# Substitutions in a minibinder against a BlaI/MecI/CopY family regulator

The target is a BlaI/MecI/CopY family transcriptional regulator from Pseudomonadota, and the sequence used may represent one domain of it. The site lies mainly on its C-terminal helices and their connecting loops, where leucine and phenylalanine side chains sit among charged ones.

Target sequence: MARKKSQQLTDTEQQIMQILWDKGEASVKDITEILSQEKATAYTTVQTMCKIIAEKGYADFRKEGRAFIYSPKITQSEARQGALKALLNRFFGGSPEILAQHLIKETDLDLQDLEALQDKIDAAKE

Starting binder, 66 residues in two helices: SFFLEMAKEGLIDLLEELIDAMLARRAEEGESGEESEEERRRMYERMYERVERLFDRLEEEMRREQ

Predicted starting complex, target first:
Amino acid sequence: MARKKSQQLTDTEQQIMQILWDKGEASVKDITEILSQEKATAYTTVQTMCKIIAEKGYADFRKEGRAFIYSPKITQSEARQGALKALLNRFFGGSPEILAQHLIKETDLDLQDLEALQDKIDAAKE
Amino acid sequence: SFFLEMAKEGLIDLLEELIDAMLARRAEEGESGEESEEERRRMYERMYERVERLFDRLEEEMRREQ
């Protein structure tokens, strides 16, 4: 099976990011407790996943005493926009105009609308 | 997949902004009140439906590629 791109998160890594976006920041202990409500999850497993998330650029951390406190490096909106840009590049040749015209009645769009959409996509970071 | 879910949410966010901008521009050009609100609702409902159908197809394509 082909290896996934290094910037994509696994399902569990996404669950951790959702916790960080919801809470603003969280310790590895806090994240472990929350994930363990759904499925028994070892502290060391969460610690490793948090390090991977930080290496992928989604989170930063700081040390407070003995605790490692993780926080989002990018916002949820930024992550959504980056995923959209990757999707457009993969399936639509990077053109948000083709996608928008398919999803919104063509007579409702004008050149200014399409240029604005393109600018927002171009500004998004993968 | 998680990638597609994030991309779908990002697309919806942008399309909502696009629809709102288009309708704001029409209001400045003389359209008003209740027609604008109903048109907004219709555009959103159609957009959501089309987005869901598109992403259902993309999900199937990604599964076949594996």
């Amino acid at each position: 099976m082909a290896r996934k791109k290094s910037q994509q998160l696994t399902d569990t890594e996404q669950q951790i990011m959702q916790i960080l976006w919801d809470k603003g920041e969280a310790s590895v202990k806090d994240i472990t407790e929350i994930l363990s409500q759904e499925k028994a999850t070892a502290y060391t497993t969460v610690q490793t996943m948090c390090k991977i998330i930080a290496e992928k650029g989604y989170a930063d951390f700081r040390k407070e005493g003995r605790a490692f406190i993780y926080s989002p490096k990018i916002t949820q909106s930024e992550a959504r926009q980056g995923a959209l840009k990757a999707l457009l590049n993969r399936f639509f040749g990077g053109s948000p105009e083709i996608l928008a015209q398919h999803l919104i009645k063509e007579t409702d769009l004008d050149l200014q609308d399409l240029e604005a959409l393109q600018d927002k996509i171009d500004a998004a970071k993968e | 997949s998680f990638f597609l879910e994030m991309a779908k949410e990002g697309l919806i966010d942008l399309l909502e902004e696009l629809i709102d901008a288009m309708l704001a521009r029409r209001a400045e050009e003389g359209e008003s009140g209740e027609e604008s609100e109903e048109e907004r609702r219709r555009m959103y409902e159609r957009m959501y439906e089309r987005v869901e159908r598109l992403f259902d197809r993309l999900e199937e394509e990604m599964r076949r590629e594996q």

All structures and outcomes here are computed predictions, and none is measured. Each round applies substitutions to the best binder so far, called the parent sequence, and is compared with it.

## Round 1: L18F+Y44R+R50N

In the starting binder, L18 on helix 1 touches target I104, L109 and D113. On helix 2, R50 touches target L103, while Y44 has no stable contact. Predicted recognition of the target is better in this variant, which becomes the parent sequence.

F18 gives up I104 but spans target L109, D113, A116, L117 and K120. N50 keeps L103 and hydrogen-bonds to the target backbone at L103 and K105, while R44 makes no lasting contact. Broader coverage by the ring and the new hydrogen bonds plausibly both contribute.

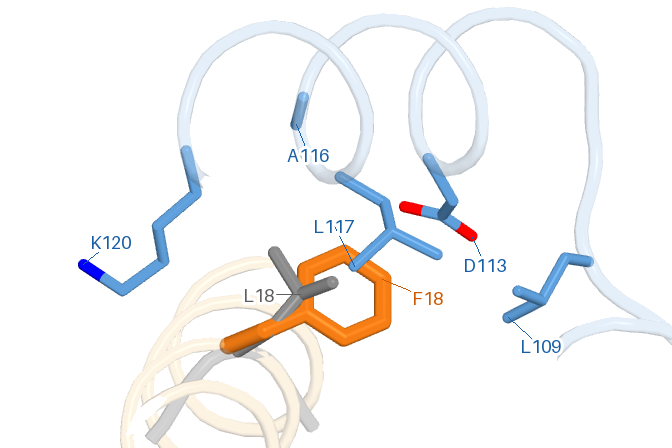
L18F among target L109, D113, A116, L117 and K120, with the old side chain gray, the new one orange and target residues blue. Dashes in these pictures mark polar contacts in a single prediction; the text follows the consensus of the predictions, so the two can differ.

## Round 2: E17R+R46M+L58N

Binder E17 forms a salt bridge with target K120, R46 hydrogen-bonds to the backbone of target E106, and L58 lies against target L87, F91 and F92. Predicted binding after these substitutions is greatly reduced.

R17 and N58 have no persistent contacts, and M46 retains only target T107. Placing a positive charge near a lysine and a polar amide at a hydrophobic patch are both likely costs.

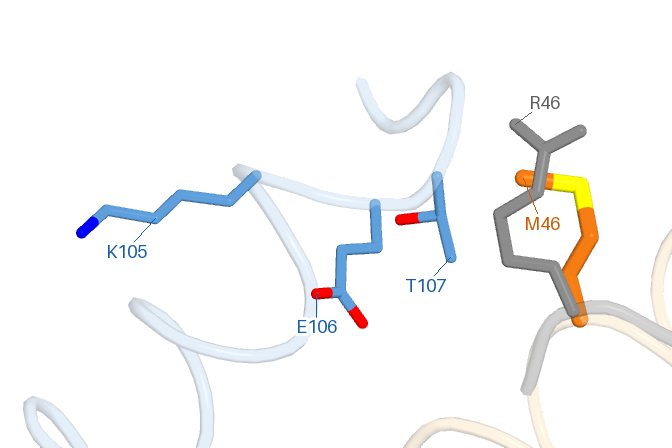
R46M beside target K105, E106 and T107.

## Round 3: L11K+F18T+Q66I

Binder L11 sits among target L84, L99 and L103, F18 covers the L109 to K120 patch, and terminal Q66 has no regular partner. This form is expected to grip the target far less tightly.

No reliable binding arrangement emerges. In the parent's geometry, K11 would bury a charge among leucines and T18 would leave much of the ring's patch uncovered.

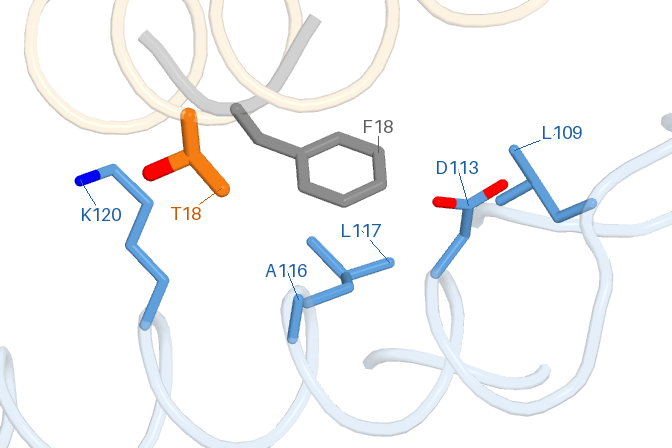
F18T laid onto the parent's pose, with target L109, D113, A116, L117 and K120.

## Round 4: E9S+L14F+R46E

Binder E9 touches target R80, L14 touches target K120 and I121, and R46 engages the target loop at E106 and T107. The computed verdict is a large loss.

S9 still meets R80 and F14 adds target L117, but E46 only grazes E106. Binder F18 loses target L109, and N50 loses its hydrogen bond to target K105. A weaker hold on the loop may contribute, although these changes do not clearly explain so large a drop.

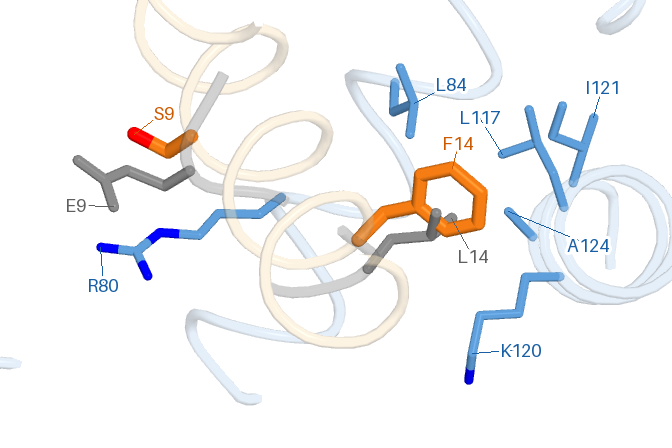
L14F and E9S near target R80, L84, L117, K120 and I121.

## Round 5: F18L+G33E+N50R

This round returns the broadly contacting F18 and the hydrogen-bonding N50 to their starting identities, and replaces G33, a binder loop residue with no stable contact. Modelled recognition of the target is poorer.

L18 reaches only target D113 and L117, R50 touches target L103 without the backbone hydrogen bonds, and E33 finds no partner. Because R44 remains, the result suggests that F18, N50 or both underlie the round 1 gain.

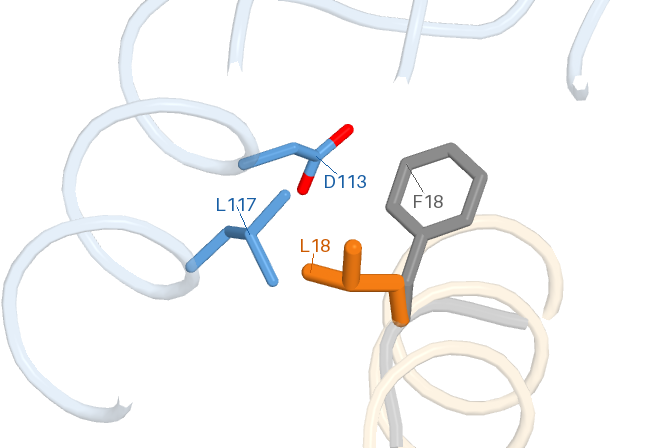
F18L with target D113 and L117.

## Round 6: F18Y+R57L+E61M

Binder F18 occupies its usual patch, R57 lies near the like charge of target K105, and E61 touches target F91. Binding is predicted to fall sharply.

The binder shifts position. Y18 now touches only target I104, L57 meets target L111 and L114, and M61 stays with F91. Binder L14 and E17 both lose target K120. The added hydroxyl or the new hydrophobic surface on helix 2 may favor this poorer placement.

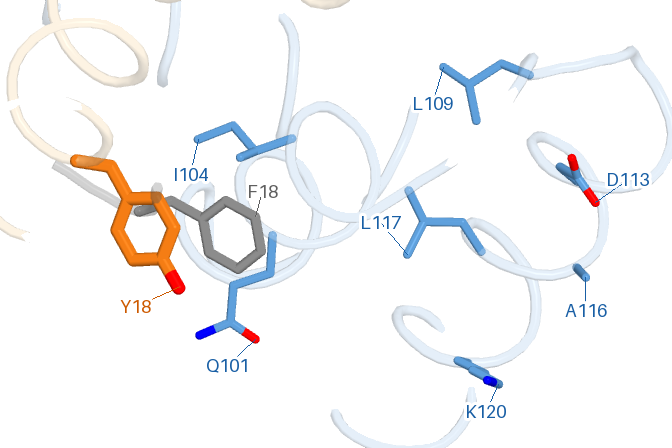
F18Y with target I104, L109, D113, A116, L117 and K120.

## Round 7: D13N+R46Q+L54I

Binder D13 pairs with target R80, R46 binds the E106 loop, and L54 rests against target F92 and H102. The modelled variant grips the target about as tightly as its parent.

N13 only brushes R80, so that salt bridge appears dispensable. Q46 hydrogen-bonds to E106, and I54 keeps H102 while trading F92 for target L103. Both plausibly preserve enough of the original chemistry, and the parent sequence stays.

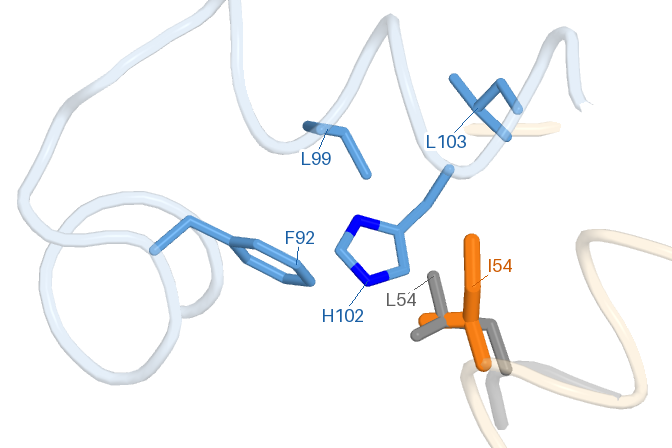
L54I among target F92, L99, H102 and L103.

## Round 8: F3S+L14F+R25K

Binder F3 contacts target Q8, A83, A86 and L87, L14 contacts target K120 and I121, and R25 pairs with target D113. The predicted effect is neutral, leaving the parent sequence in place.

S3 makes only faint contacts, but neighboring binder F2 picks up Q8 and L87, perhaps compensating. K25 pairs with target D119 instead. F14 again adds target L117, and its tolerance here argues against it being the sole cause of the round 4 loss.

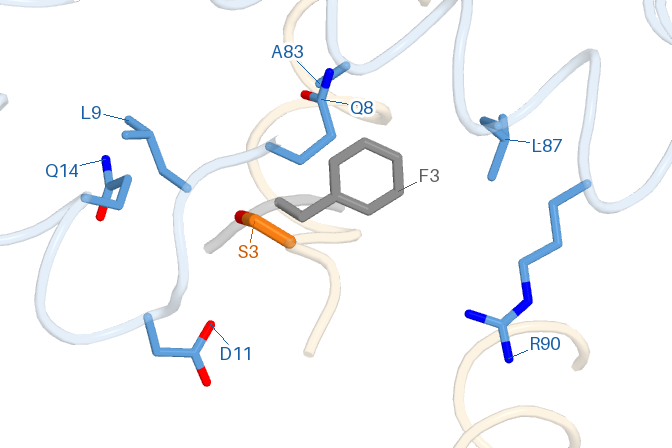
F3S near target Q8, L9, D11, A83 and L87.

## Round 9: M22K+R46H+L54N

Binder M22 lies against target L109 and D113, R46 against E106 and T107, and L54 against F92 and H102. Recognition of the target is predicted to be poorer.

K22 gains a salt bridge to D113 and a hydrogen bond to the target D108 backbone. H46 keeps the E106 backbone bond, and N54 bonds to the backbone of target H102 and L103. However, K22 and F18 both lack contact with L109, and N54 leaves F92. The added polar bonds apparently fail to repay the lost hydrophobic contact.

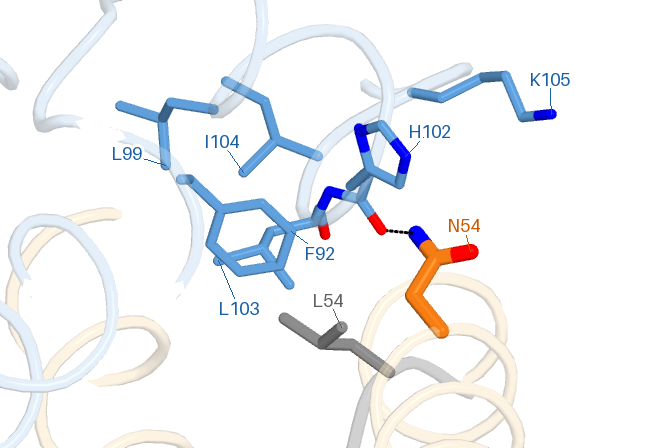
L54N with target F92, H102, L103 and K105.

## Round 10: F2A+M47L+L58F

Binder F2 touches target Q14 and Q15, M47 skims target L103, T107, L109 and L117, and L58 meets target L87, F91 and F92. Computed binding is essentially unchanged, and the substitutions are not retained.

A2 keeps Q14 and hydrogen-bonds through its backbone to target D11, while L47 remains marginal. F58 contacts the same three residues as leucine, suggesting that this patch accepts either hydrophobic shape.

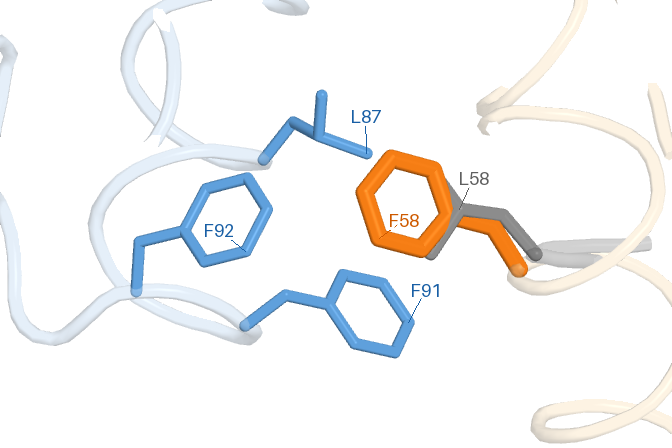
L58F against target L87, F91 and F92.

## Round 11: L14G+M22D+L58Y

All three binder residues meet hydrophobic target side chains: L14 at I121, M22 at L109, and L58 at L87, F91 and F92. The resulting form has a much weaker predicted grip.

The complex has no dependable pose. Glycine removes a side chain and tends to destabilize helices, D22 would approach the like charge of target D113, and Y58 would bring a hydroxyl to a nonpolar patch. Any of these could contribute.

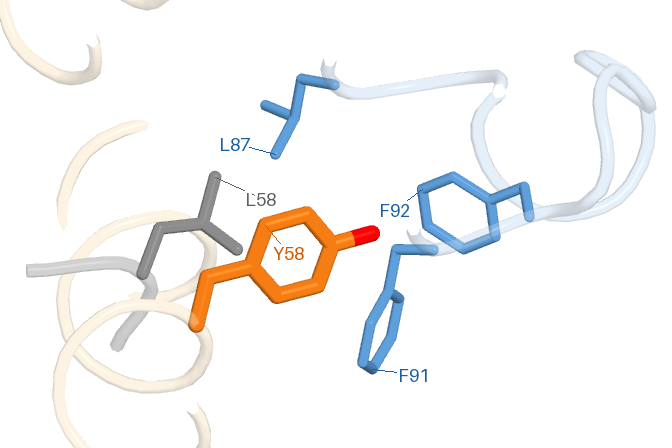
L58Y with target L87, F91 and F92.

## Round 12: F2A+G10Y+L15I

Binder F2 touches target Q14 and Q15, G10 makes only slight contact with target R80 and L84, and L15 touches target L103. The computed verdict is a gain, and this variant becomes the parent sequence.

Y10 reaches target R80, Q81, L84 and A124, I15 keeps L103, and A2 again bonds to target D11. Binder D13 loses its salt bridge to R80. Since F2A also appears in a neutral round and I15 adds no partner, tyrosine filling the space beside glycine is the likeliest explanation, though it is not tested alone.

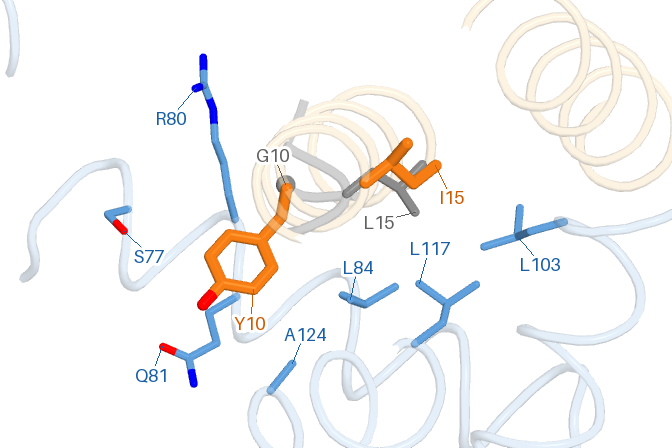
G10Y and L15I near target R80, Q81, L84, L103 and A124.

## Round 13: A2L+I15E+M47N

Binder A2 touches target D11 and Q14, I15 touches target L103, and M47 lies at the fringe of the interface. Predicted recognition of the target is far poorer.

The model finds no convincing placement. Position 2 has already accommodated bulky phenylalanine, so leucine there is a less likely cause than a charged E15 against L103, possibly compounded by polar N47.

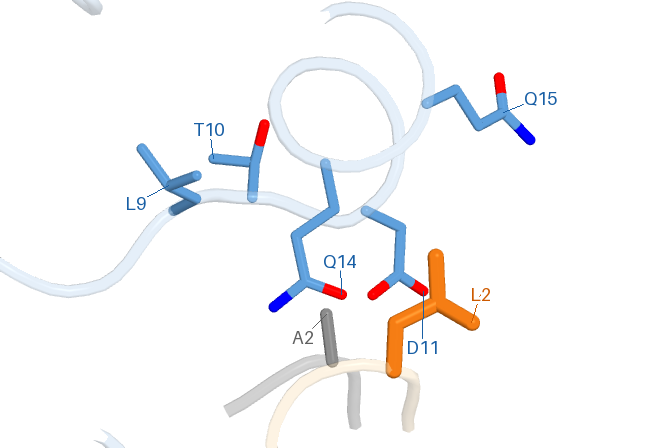
A2L near target L9, T10, D11, Q14 and Q15.

## Round 14: R46Q+E59D+E61R

In this parent, binder R46 forms both a backbone hydrogen bond and a salt bridge with target E106. E59 has no consistent contact, and E61 touches target F91. Predicted binding remains about the same, as does the choice of parent.

Q46 again hydrogen-bonds to E106, D59 stays unengaged, and R61 keeps F91. That contact survives a charge reversal, so it probably relies on the nonpolar stem of the side chain.

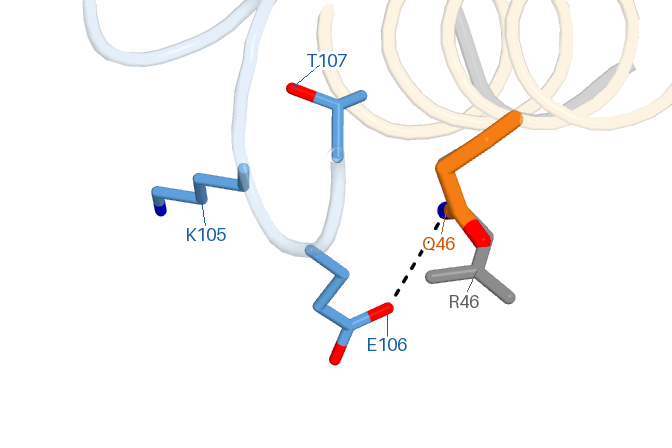
R46Q beside target K105, E106 and T107.

## Round 15: E9W+E17A+R46E

Binder E9 touches target R80, while E17 and R46 form salt bridges with target K120 and E106. This form is expected to hold the target about as tightly, and it is not carried forward.

W9 keeps R80, but A17 and E46 retain only glancing contacts. Binder R42 gains a salt bridge to target D108, which may compensate. Neither original bridge appears essential, and R46E is evidently not always as costly as round 4 might suggest.

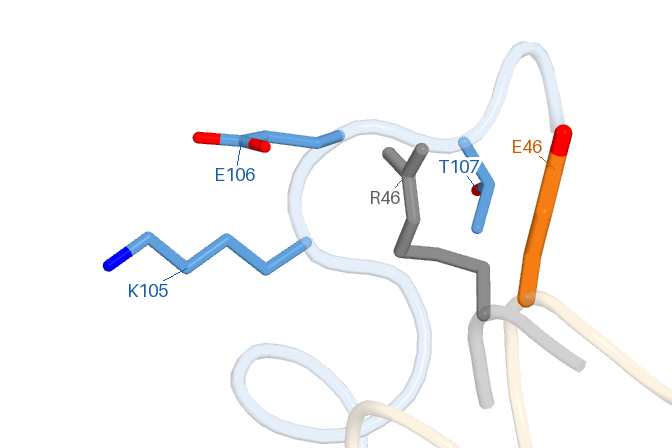
R46E near target K105, E106 and T107.

## Round 16: E17W+E61L+E65D

Binder E17 pairs with target K120, E61 touches target F91, and E65 pairs with target R90. The predicted result is a loss.

W17 and L61 keep their partners, but the shorter D65 scarcely reaches R90. Both salt bridges disappear, and binder F18 loses target A116. Since round 15 tolerates losing the K120 bridge, the R90 bridge or tryptophan's bulk beside F18 may matter more.

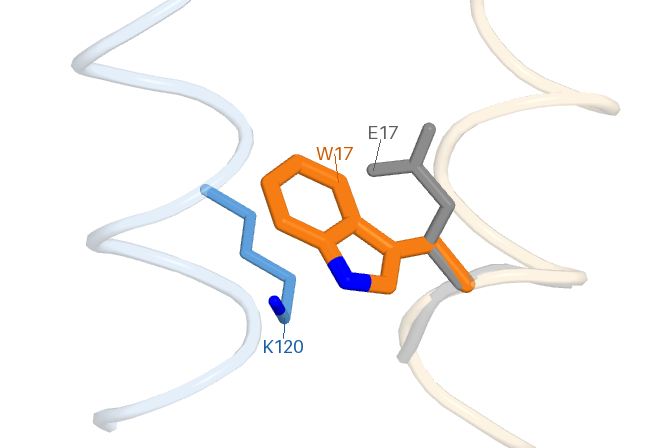
E17W against target K120.

## Round 17: E17D+F18Y+R46A

Binder E17 pairs with target K120, F18 spans target L109 to K120, and R46 binds target E106. Modelled recognition of the target is poorer.

D17 and A46 make only slight contacts. Y18 hydrogen-bonds to target D113 but loses L109. Because round 15 tolerates weak contacts at binder positions 17 and 46, tyrosine is a plausible contributor, consistent with round 6.

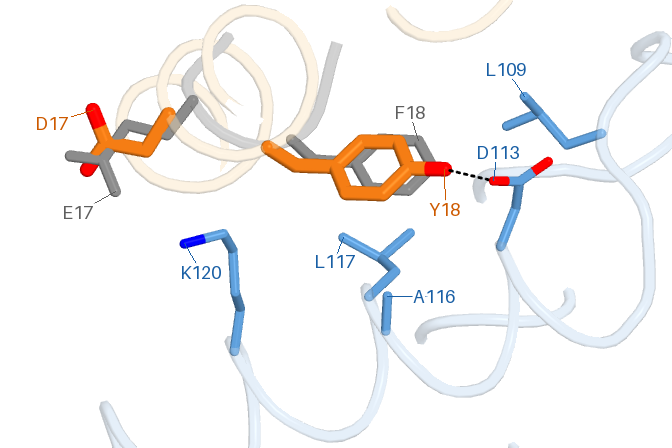
F18Y and E17D with target L109, D113, A116, L117 and K120.

## The best design and what the target favors

The best design comes from round 12 and carries F2A+G10Y+L15I+L18F+Y44R+R50N. Its interface is confidently modelled, and it is predicted to bind better than the starting binder.

Final sequence: SAFLEMAKEYLIDLIEEFIDAMLARRAEEGESGEESEEERRRMRERMYENVERLFDRLEEEMRREQ

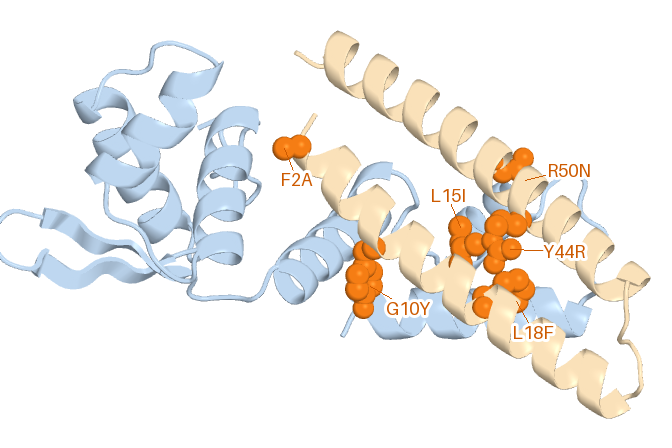
The final complex, with the target pale blue, the binder pale orange and side chains that differ from the start as orange spheres.

Because substitutions are always combined, preferences at single positions remain inferences. The predictions favor a continuous hydrophobic face on binder helix 1: tyrosine at 10 against target R80 and L84, leucine at 11 and leucine or isoleucine at 15 against target L103, and leucine or phenylalanine at 14 against target I121. Phenylalanine at 18 and methionine at 22 cover the region around target L109 and D113.

On binder helix 2, the predictions favor asparagine at 50 for hydrogen bonds to the target backbone, leucine or isoleucine at 54, and leucine or phenylalanine at 58 against target L87, F91 and F92. Glutamate at 65 reaches target R90 where aspartate falls short. Binder positions 2, 9, 13, 46 and 61 appear more permissive.

The predictions disfavor charges at binder positions 11, 15 and 22, glycine at 14, asparagine at 54 or 58, tyrosine at 18 or 58, and smaller side chains at 18. Covering the target's hydrophobic surface appears to matter more than adding polar bonds at its expense.